Biochemist: The target is a BppU N-terminal domain-containing protein from Eubacteriales.

Target sequence: MITDSKAPQKVDVICQHSADGTIIPLRIRLVDEDGQKQVFNIKEYMDISHKGSYTTHDGVFVTDRNLVFECKIVVLDTVRKITLYYAPSTAFWTMTI

Starting binder: SYRRMKRQERLLDQIQEVFDQHPGILEWPVSLYFLPGGYVVVLTVGKTDASPAEIERVRQRLQAIFERYVEEERADAAENQ

Computed backbone of the complex, before any changes:
Amino acid sequence: MITDSKAPQKVDVICQHSADGTIIPLRIRLVDEDGQKQVFNIKEYMDISHKGSYTTHDGVFVTDRNLVFECKIVVLDTVRKITLYYAPSTAFWTMTI
Amino acid sequence: SYRRMKRQERLLDQIQEVFDQHPGILEWPVSLYFLPGGYVVVLTVGKTDASPAEIERVRQRLQAIFERYVEEERADAAENQ
């Protein structure tokens, strides 16, 4: 189950690296509170990264070394908005919802 | 388009199937690179007893899936010119 936490949580991602260097998230996988893995395709995404440091709407501090994506997934036939964070230096993806 | 969306979903399902068939070898994330002159799947290999040869066979399997996807994308683009 995806919780309503603002604390970023690690998430498994399949992503694409386009020839121009653009990164596009395609699919995520989460572990719910029962320990079961749940897979969600990214239906829509928007790169909201920008230069400099800022705090996102969900209260996450990011720098220009992070990529930030606002995405839509479908959970139990309901569209949910999530935010994905990617740090190339660590290759980790995290998520807030 | 519907056709492009379904092709991408098939790609992701095929990649997921390989991960499910090789538990303990592969870790996320999965990166699909579109490069000049080539296409590459980059893997994070987990803690595993699998041999280097076994790991390479898994990488080659994923690579083939991705290359087929790219070939299909190119074929669709050529037909629509």

Every structure and binding outcome here comes from computation, not experiment. How does L12Y/Y33L fare against the starting binder?

Structural biologist: Predicted binding is reduced. Binder L12, in the first helix, lies against target I14, L26 and R27, while binder Y33, on the first strand, rests on target H17. Tyrosine may be too bulky at 12, or leucine may cover the histidine less well, but the variant has no reliable placement to tell us which.

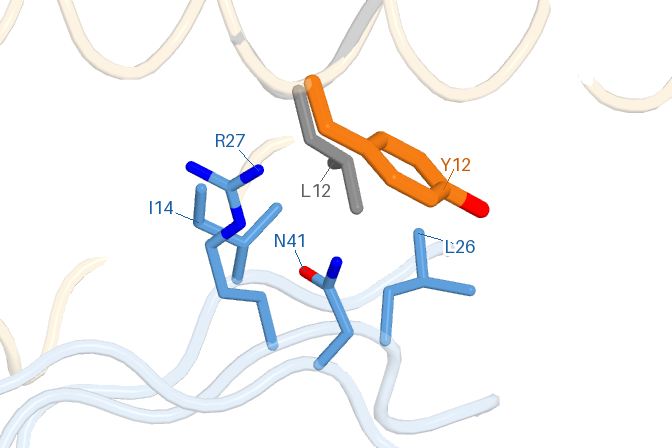
L12Y beside target I14, L26, R27 and N41, with the old side chain gray, the new one orange and target residues blue. Here and below, any dashes link polar atoms that lie close in one sampled model; the text counts only contacts that most of the models share.

Biochemist: What about I15V/Q16H?

Structural biologist: That pair is predicted to be damaging. Both sit in the binder's first helix, where I15 makes no consistent target contact and Q16 leans on target V39. Histidine may not reproduce glutamine's flexible reach, and valine is less favorable in a helix, though the new contacts are uncertain.

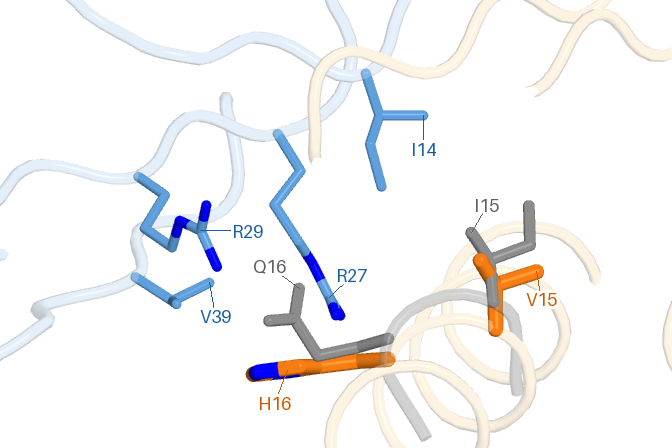
I15V/Q16H with target I14, R27, R29 and V39.

Biochemist: And L12V/S31D?

Structural biologist: Predicted affinity decreases. Valine may fall short of target I14, L26 and R27, which leucine reaches. Binder S31 only grazes target C15 and H17, but aspartate would add a charge beside the paired binder and target strands. Without a dependable model of the complex, either change could be responsible.

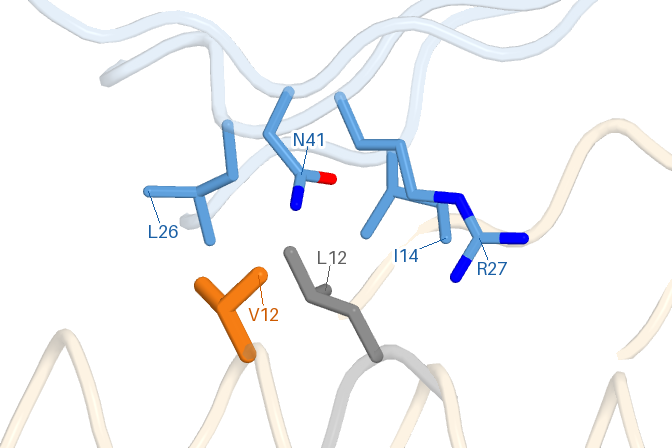
L12V near target I14, L26, R27 and N41.

Biochemist: What does E9K/D13E do?

Structural biologist: It is predicted to destabilize the complex. The binder's first helix starts with salt bridges from E9 to target K43 and from D13 to target R27. The variant's arrangement is unclear, but lysine would put like charges together, and glutamate, though still acidic, might be too long for the original pairing.

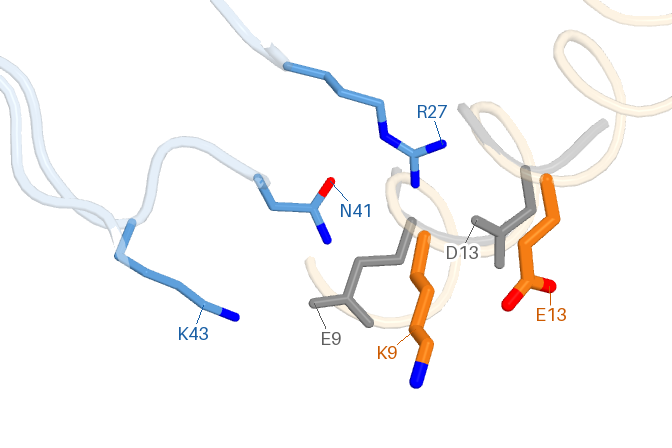
E9K/D13E laid onto the earlier design's pose, with target R27, N41 and K43.

Biochemist: How about E9Q/W28L?

Structural biologist: Predicted binding is reduced. Binder W28, on the first strand, spreads across target D12, V13, I14 and R29, a surface leucine probably cannot cover. Glutamine at binder position 9 also removes the charge that pairs with target K43. No trustworthy placement emerges, and the two effects cannot be separated.

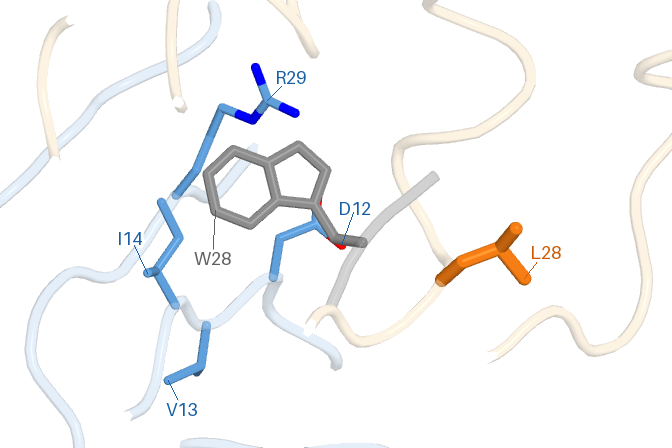
W28L with target D12, V13, I14 and R29.

Biochemist: What happens with V30Y/Y33T?

Structural biologist: The variant is predicted to be damaging. Binder V30 forms backbone hydrogen bonds with target V13 and C15, and its side chain meets target I14. Tyrosine might crowd that strand pairing, while threonine at 33 would offer target H17 less surface. Where this variant sits is unresolved.

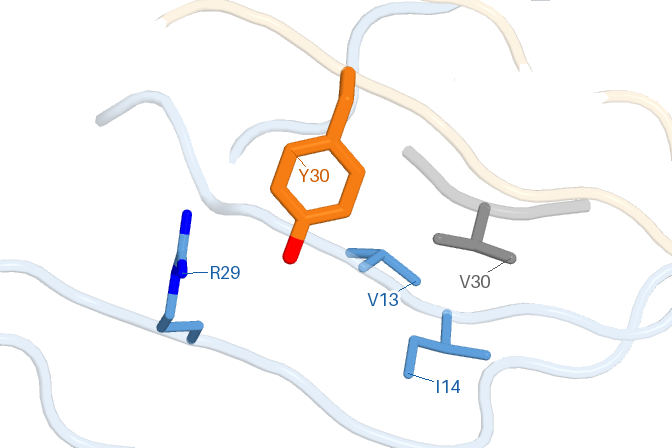
V30Y superimposed on the earlier design's pose, with target V13, I14 and R29.

Biochemist: And L12D/Y33W?

Structural biologist: Predicted affinity decreases, and no clear binding mode remains. Replacing binder L12 with aspartate would put a charge against the nonpolar target residues I14 and L26, where shedding water is likely costly. Tryptophan at 33 could also fit target H17 differently, so its share is unknown.

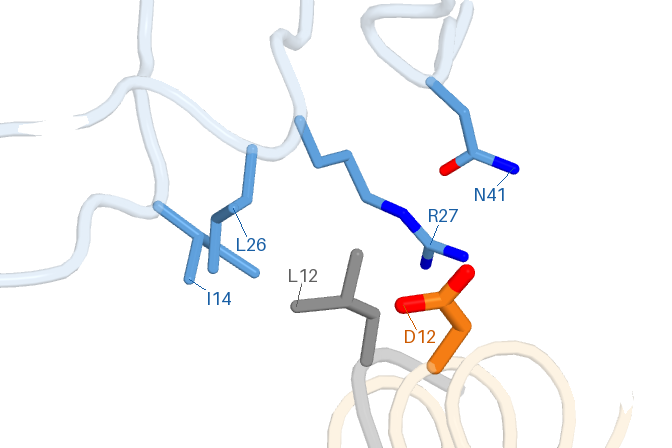
L12D laid onto the earlier design's pose, with target I14, L26, R27 and N41.

Biochemist: What about E17A/F34L?

Structural biologist: Predicted binding is improved, and this becomes the current lead, with both changes carried forward. Binder L34 keeps the backbone hydrogen bonds to target H17 and A19 and the packing against target Q16, but lacks phenylalanine's contact with target S18. The salt bridge from binder E9 to target K43 also goes, and binder position 17 has no consistent contact before or after. These contacts do not explain the gain. Alanine may favor the first helix, but neither change is tested alone.

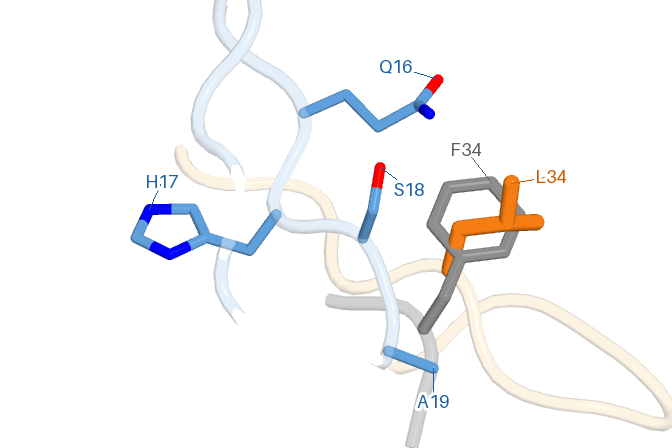
F34L beside target Q16, H17, S18 and A19.

Biochemist: How does W28Y/L32N compare with the current lead?

Structural biologist: Predicted affinity decreases sharply. Binder W28 and L32 both touch target I14, and L32 also pairs through its backbone with target C15 and H17. Asparagine could in principle keep those backbone bonds, but a polar amide together with a smaller ring at 28 may leave I14 poorly covered. The variant cannot be placed reliably.

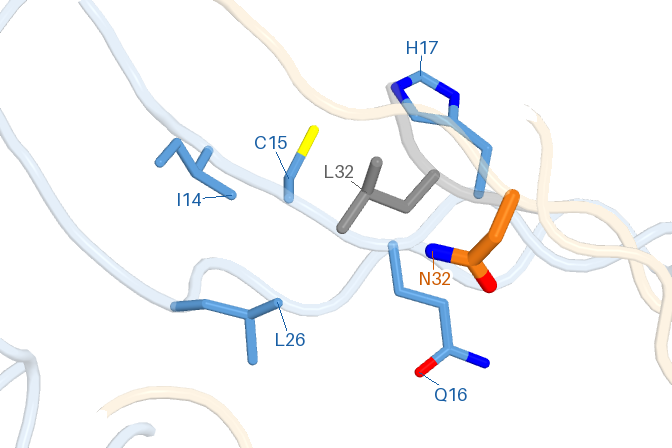
L32N with target I14, C15, Q16, H17 and L26.

Biochemist: And L34N/Y39T?

Structural biologist: It is predicted to destabilize the complex. Binder N34 keeps the backbone bond to target H17, but loses the one to target A19 and the packing on target Q16. Position 39, on the binder's second strand, has no steady partner on the target either way. Binder W28 gains contacts with target R27, I28 and V39, apparently without compensating. A hydrophobic side chain at 34 may help hold down this end of the strand.

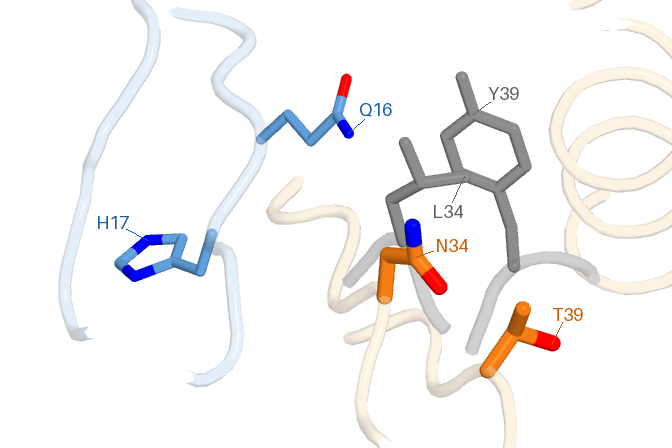
L34N/Y39T with target Q16 and H17.

Biochemist: What does D13W/S31N do?

Structural biologist: Predicted binding is greatly reduced. Tryptophan cannot replace the salt bridge from binder D13 to target R27, and it adds considerable bulk. Asparagine at 31 might also disturb the strand beside target C15 and H17. Both are inferences from the lead, since the variant's geometry is uncertain.

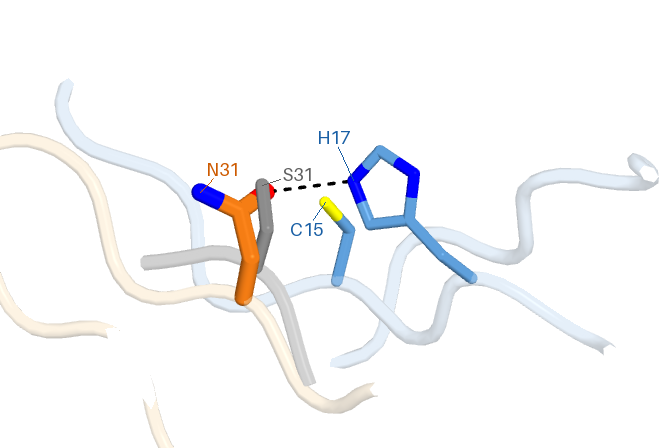
S31N beside target C15 and H17.

Biochemist: How about L12F/W28Y?

Structural biologist: That is predicted to be severely damaging, with no well-defined complex. Binder L12 and W28 converge on target I14 from helix and strand. Phenylalanine may be too broad for the leucine's place beside target L26 and R27, while tyrosine may not span target D12 to R29 as tryptophan does. Conservative chemistry does not guarantee the same fit.

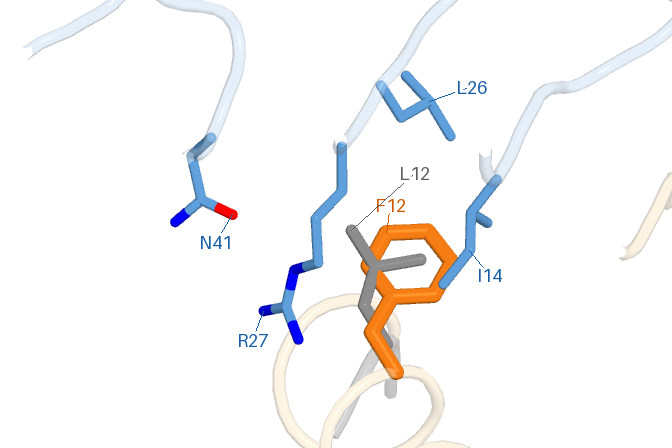
L12F near target I14, L26, R27 and N41.

Biochemist: What happens with W28P/N80Q?

Structural biologist: Predicted affinity decreases steeply, and the binder's position becomes uncertain. Proline removes the ring covering target D12, V13, I14 and R29, along with a backbone hydrogen bond donor. Binder N80, in the second helix, makes no lasting target contact, so W28P is the likelier cause, although it is not isolated.

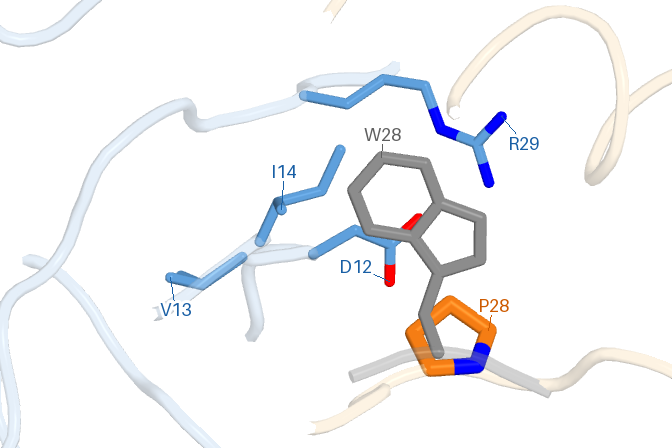
W28P with target D12, V13, I14 and R29.

Biochemist: And E9Q/W28P?

Structural biologist: This pair is predicted to destabilize the complex strongly, again without a credible placement. In the current lead, binder E9 only brushes target R27, N41 and K43. Losing the broad tryptophan contact is the more obvious explanation, but E9Q may contribute.

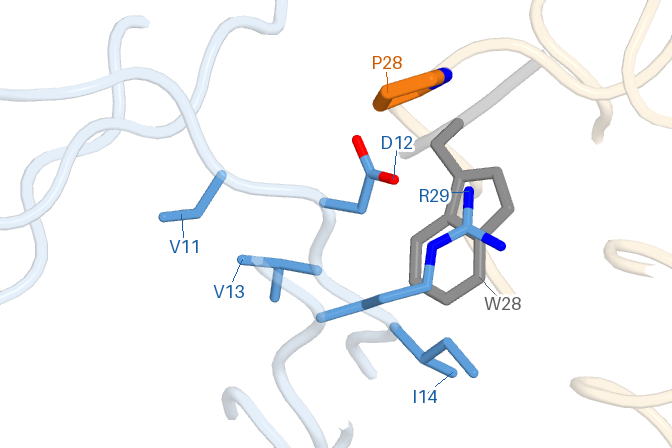
W28P with target V11, D12, V13, I14 and R29.

Biochemist: What about E9Q/L62I?

Structural biologist: Predicted binding is greatly reduced, and the contacts do not explain why. Binder E9 touches the target only lightly, L62 in the binder's second helix has no consistent contact, and the variant gives no reliable interface. The negative charge may matter near target R27 and K43, or isoleucine may disturb the binder's own fold.

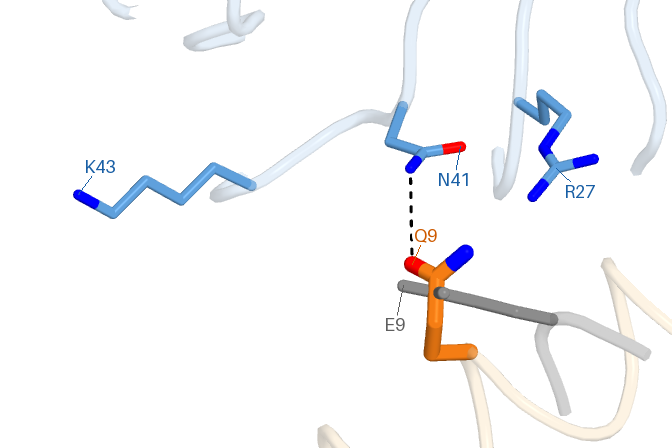
E9Q near target R27, N41 and K43.

Biochemist: How does P29T/L34F fare?

Structural biologist: It is predicted to be highly advantageous, and both changes enter the current lead. Binder T29 keeps proline's packing against target W93 and adds a hydrogen bond to the backbone of target A91. The restored F34, like leucine, rests on target Q16 and pairs with the backbone of target H17 and A19.

Elsewhere, binder L12 gains a backbone hydrogen bond to target R27, binder I15 meets target I14, and binder E27 meets target K10. Binder Q16 loses a hydrogen bond to target R27, and binder W28 loses its packing on target V13. Threonine can donate hydrogen bonds and suits a strand better than proline, so it may let the interface settle, but the credit belongs to the pair.

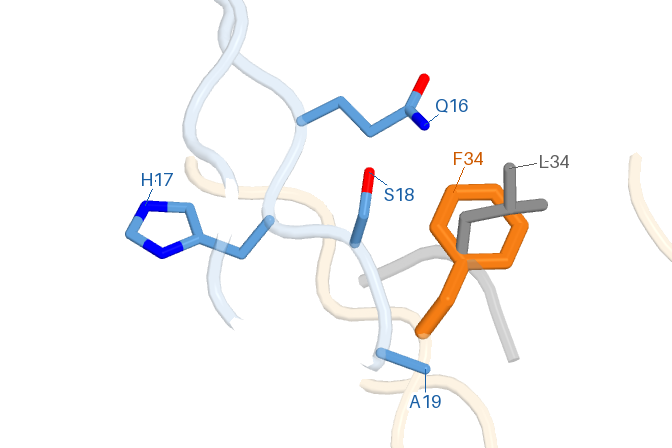
L34F beside target Q16, H17, S18 and A19.

Biochemist: And Q8E/V30I?

Structural biologist: It is predicted to be tolerated, with binding essentially unchanged, so the current lead stays. Q8, in the binder's first helix, skims target Q16 and L26, while glutamate skims only L26. Binder I30 preserves valine's backbone bonds to target V13 and C15 and its contact with target I14. A similar branched, nonpolar side chain seems to fit here.

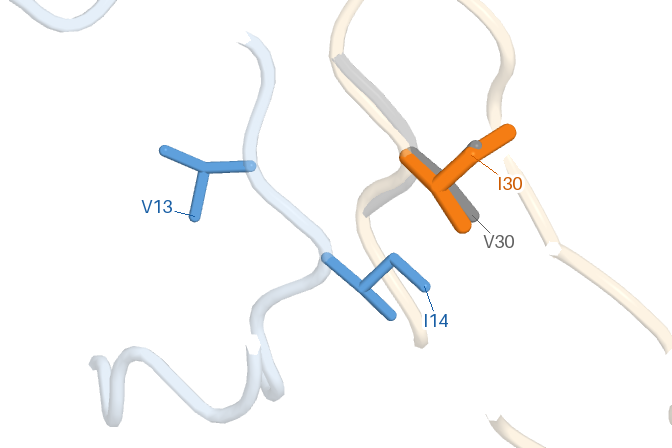
V30I with target V13 and I14.

Biochemist: What does W28L/T29P do?

Structural biologist: Predicted affinity decreases sharply. In the lead, binder W28 makes backbone hydrogen bonds to target K10 and D12 and lies against target D12, I14 and R29. Leucine would shrink that footprint, and proline would remove threonine's bond to target A91. The variant has no dependable placement, and both losses may matter.

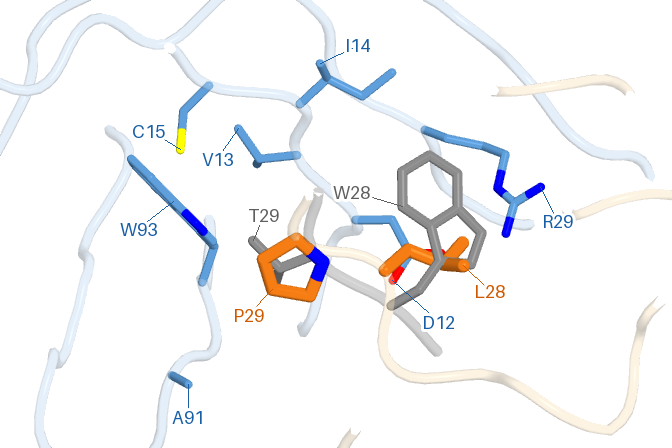
W28L/T29P with target D12, V13, I14, C15, R29, A91 and W93.

Biochemist: Which design is best overall?

Structural biologist: The current lead, whose predicted binding is greatly improved over the start. Its net changes are E17A/P29T, because position 34 returns to phenylalanine.

Final binder: SYRRMKRQERLLDQIQAVFDQHPGILEWTVSLYFLPGGYVVVLTVGKTDASPAEIERVRQRLQAIFERYVEEERADAAENQ

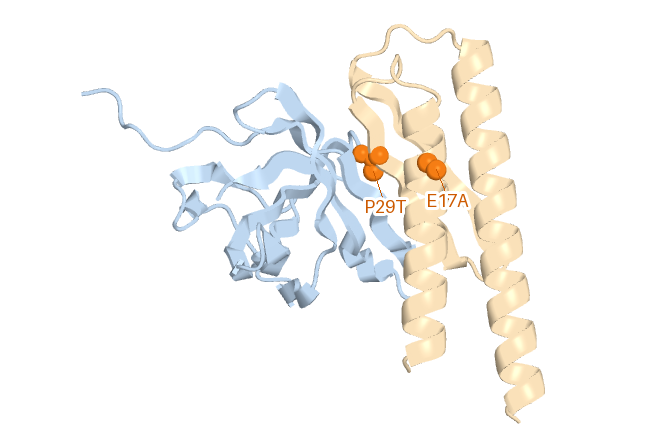
The whole final complex, with the target pale blue, the binder pale orange and side chains that differ from the start as orange spheres.

Biochemist: What does this target want from a binder?

Structural biologist: The predictions favor a binder strand whose positions 30, 32 and 34 pair with the target backbone from V13 to A19, and a nonpolar cluster of binder L12, I15, W28, V30 and L32 around target I14. Along the binder strand, they favor tryptophan at 28, threonine at 29 beside target A91 and W93, valine or isoleucine at 30, leucine at 32, tyrosine at 33 against target H17, and phenylalanine or leucine at 34. On the helix, they favor keeping leucine at 12, aspartate at 13 for target R27, and glutamine at 16 for target V39.

Because the changes come in pairs, individual preferences remain inferences. With that caveat, the predictions argue against shrinking binder W28, resizing L12, putting proline at 28 or 29, adding a bulky ring at 30, placing polar side chains at 12, 32 or 34, or removing the negative charge at 9 or 13.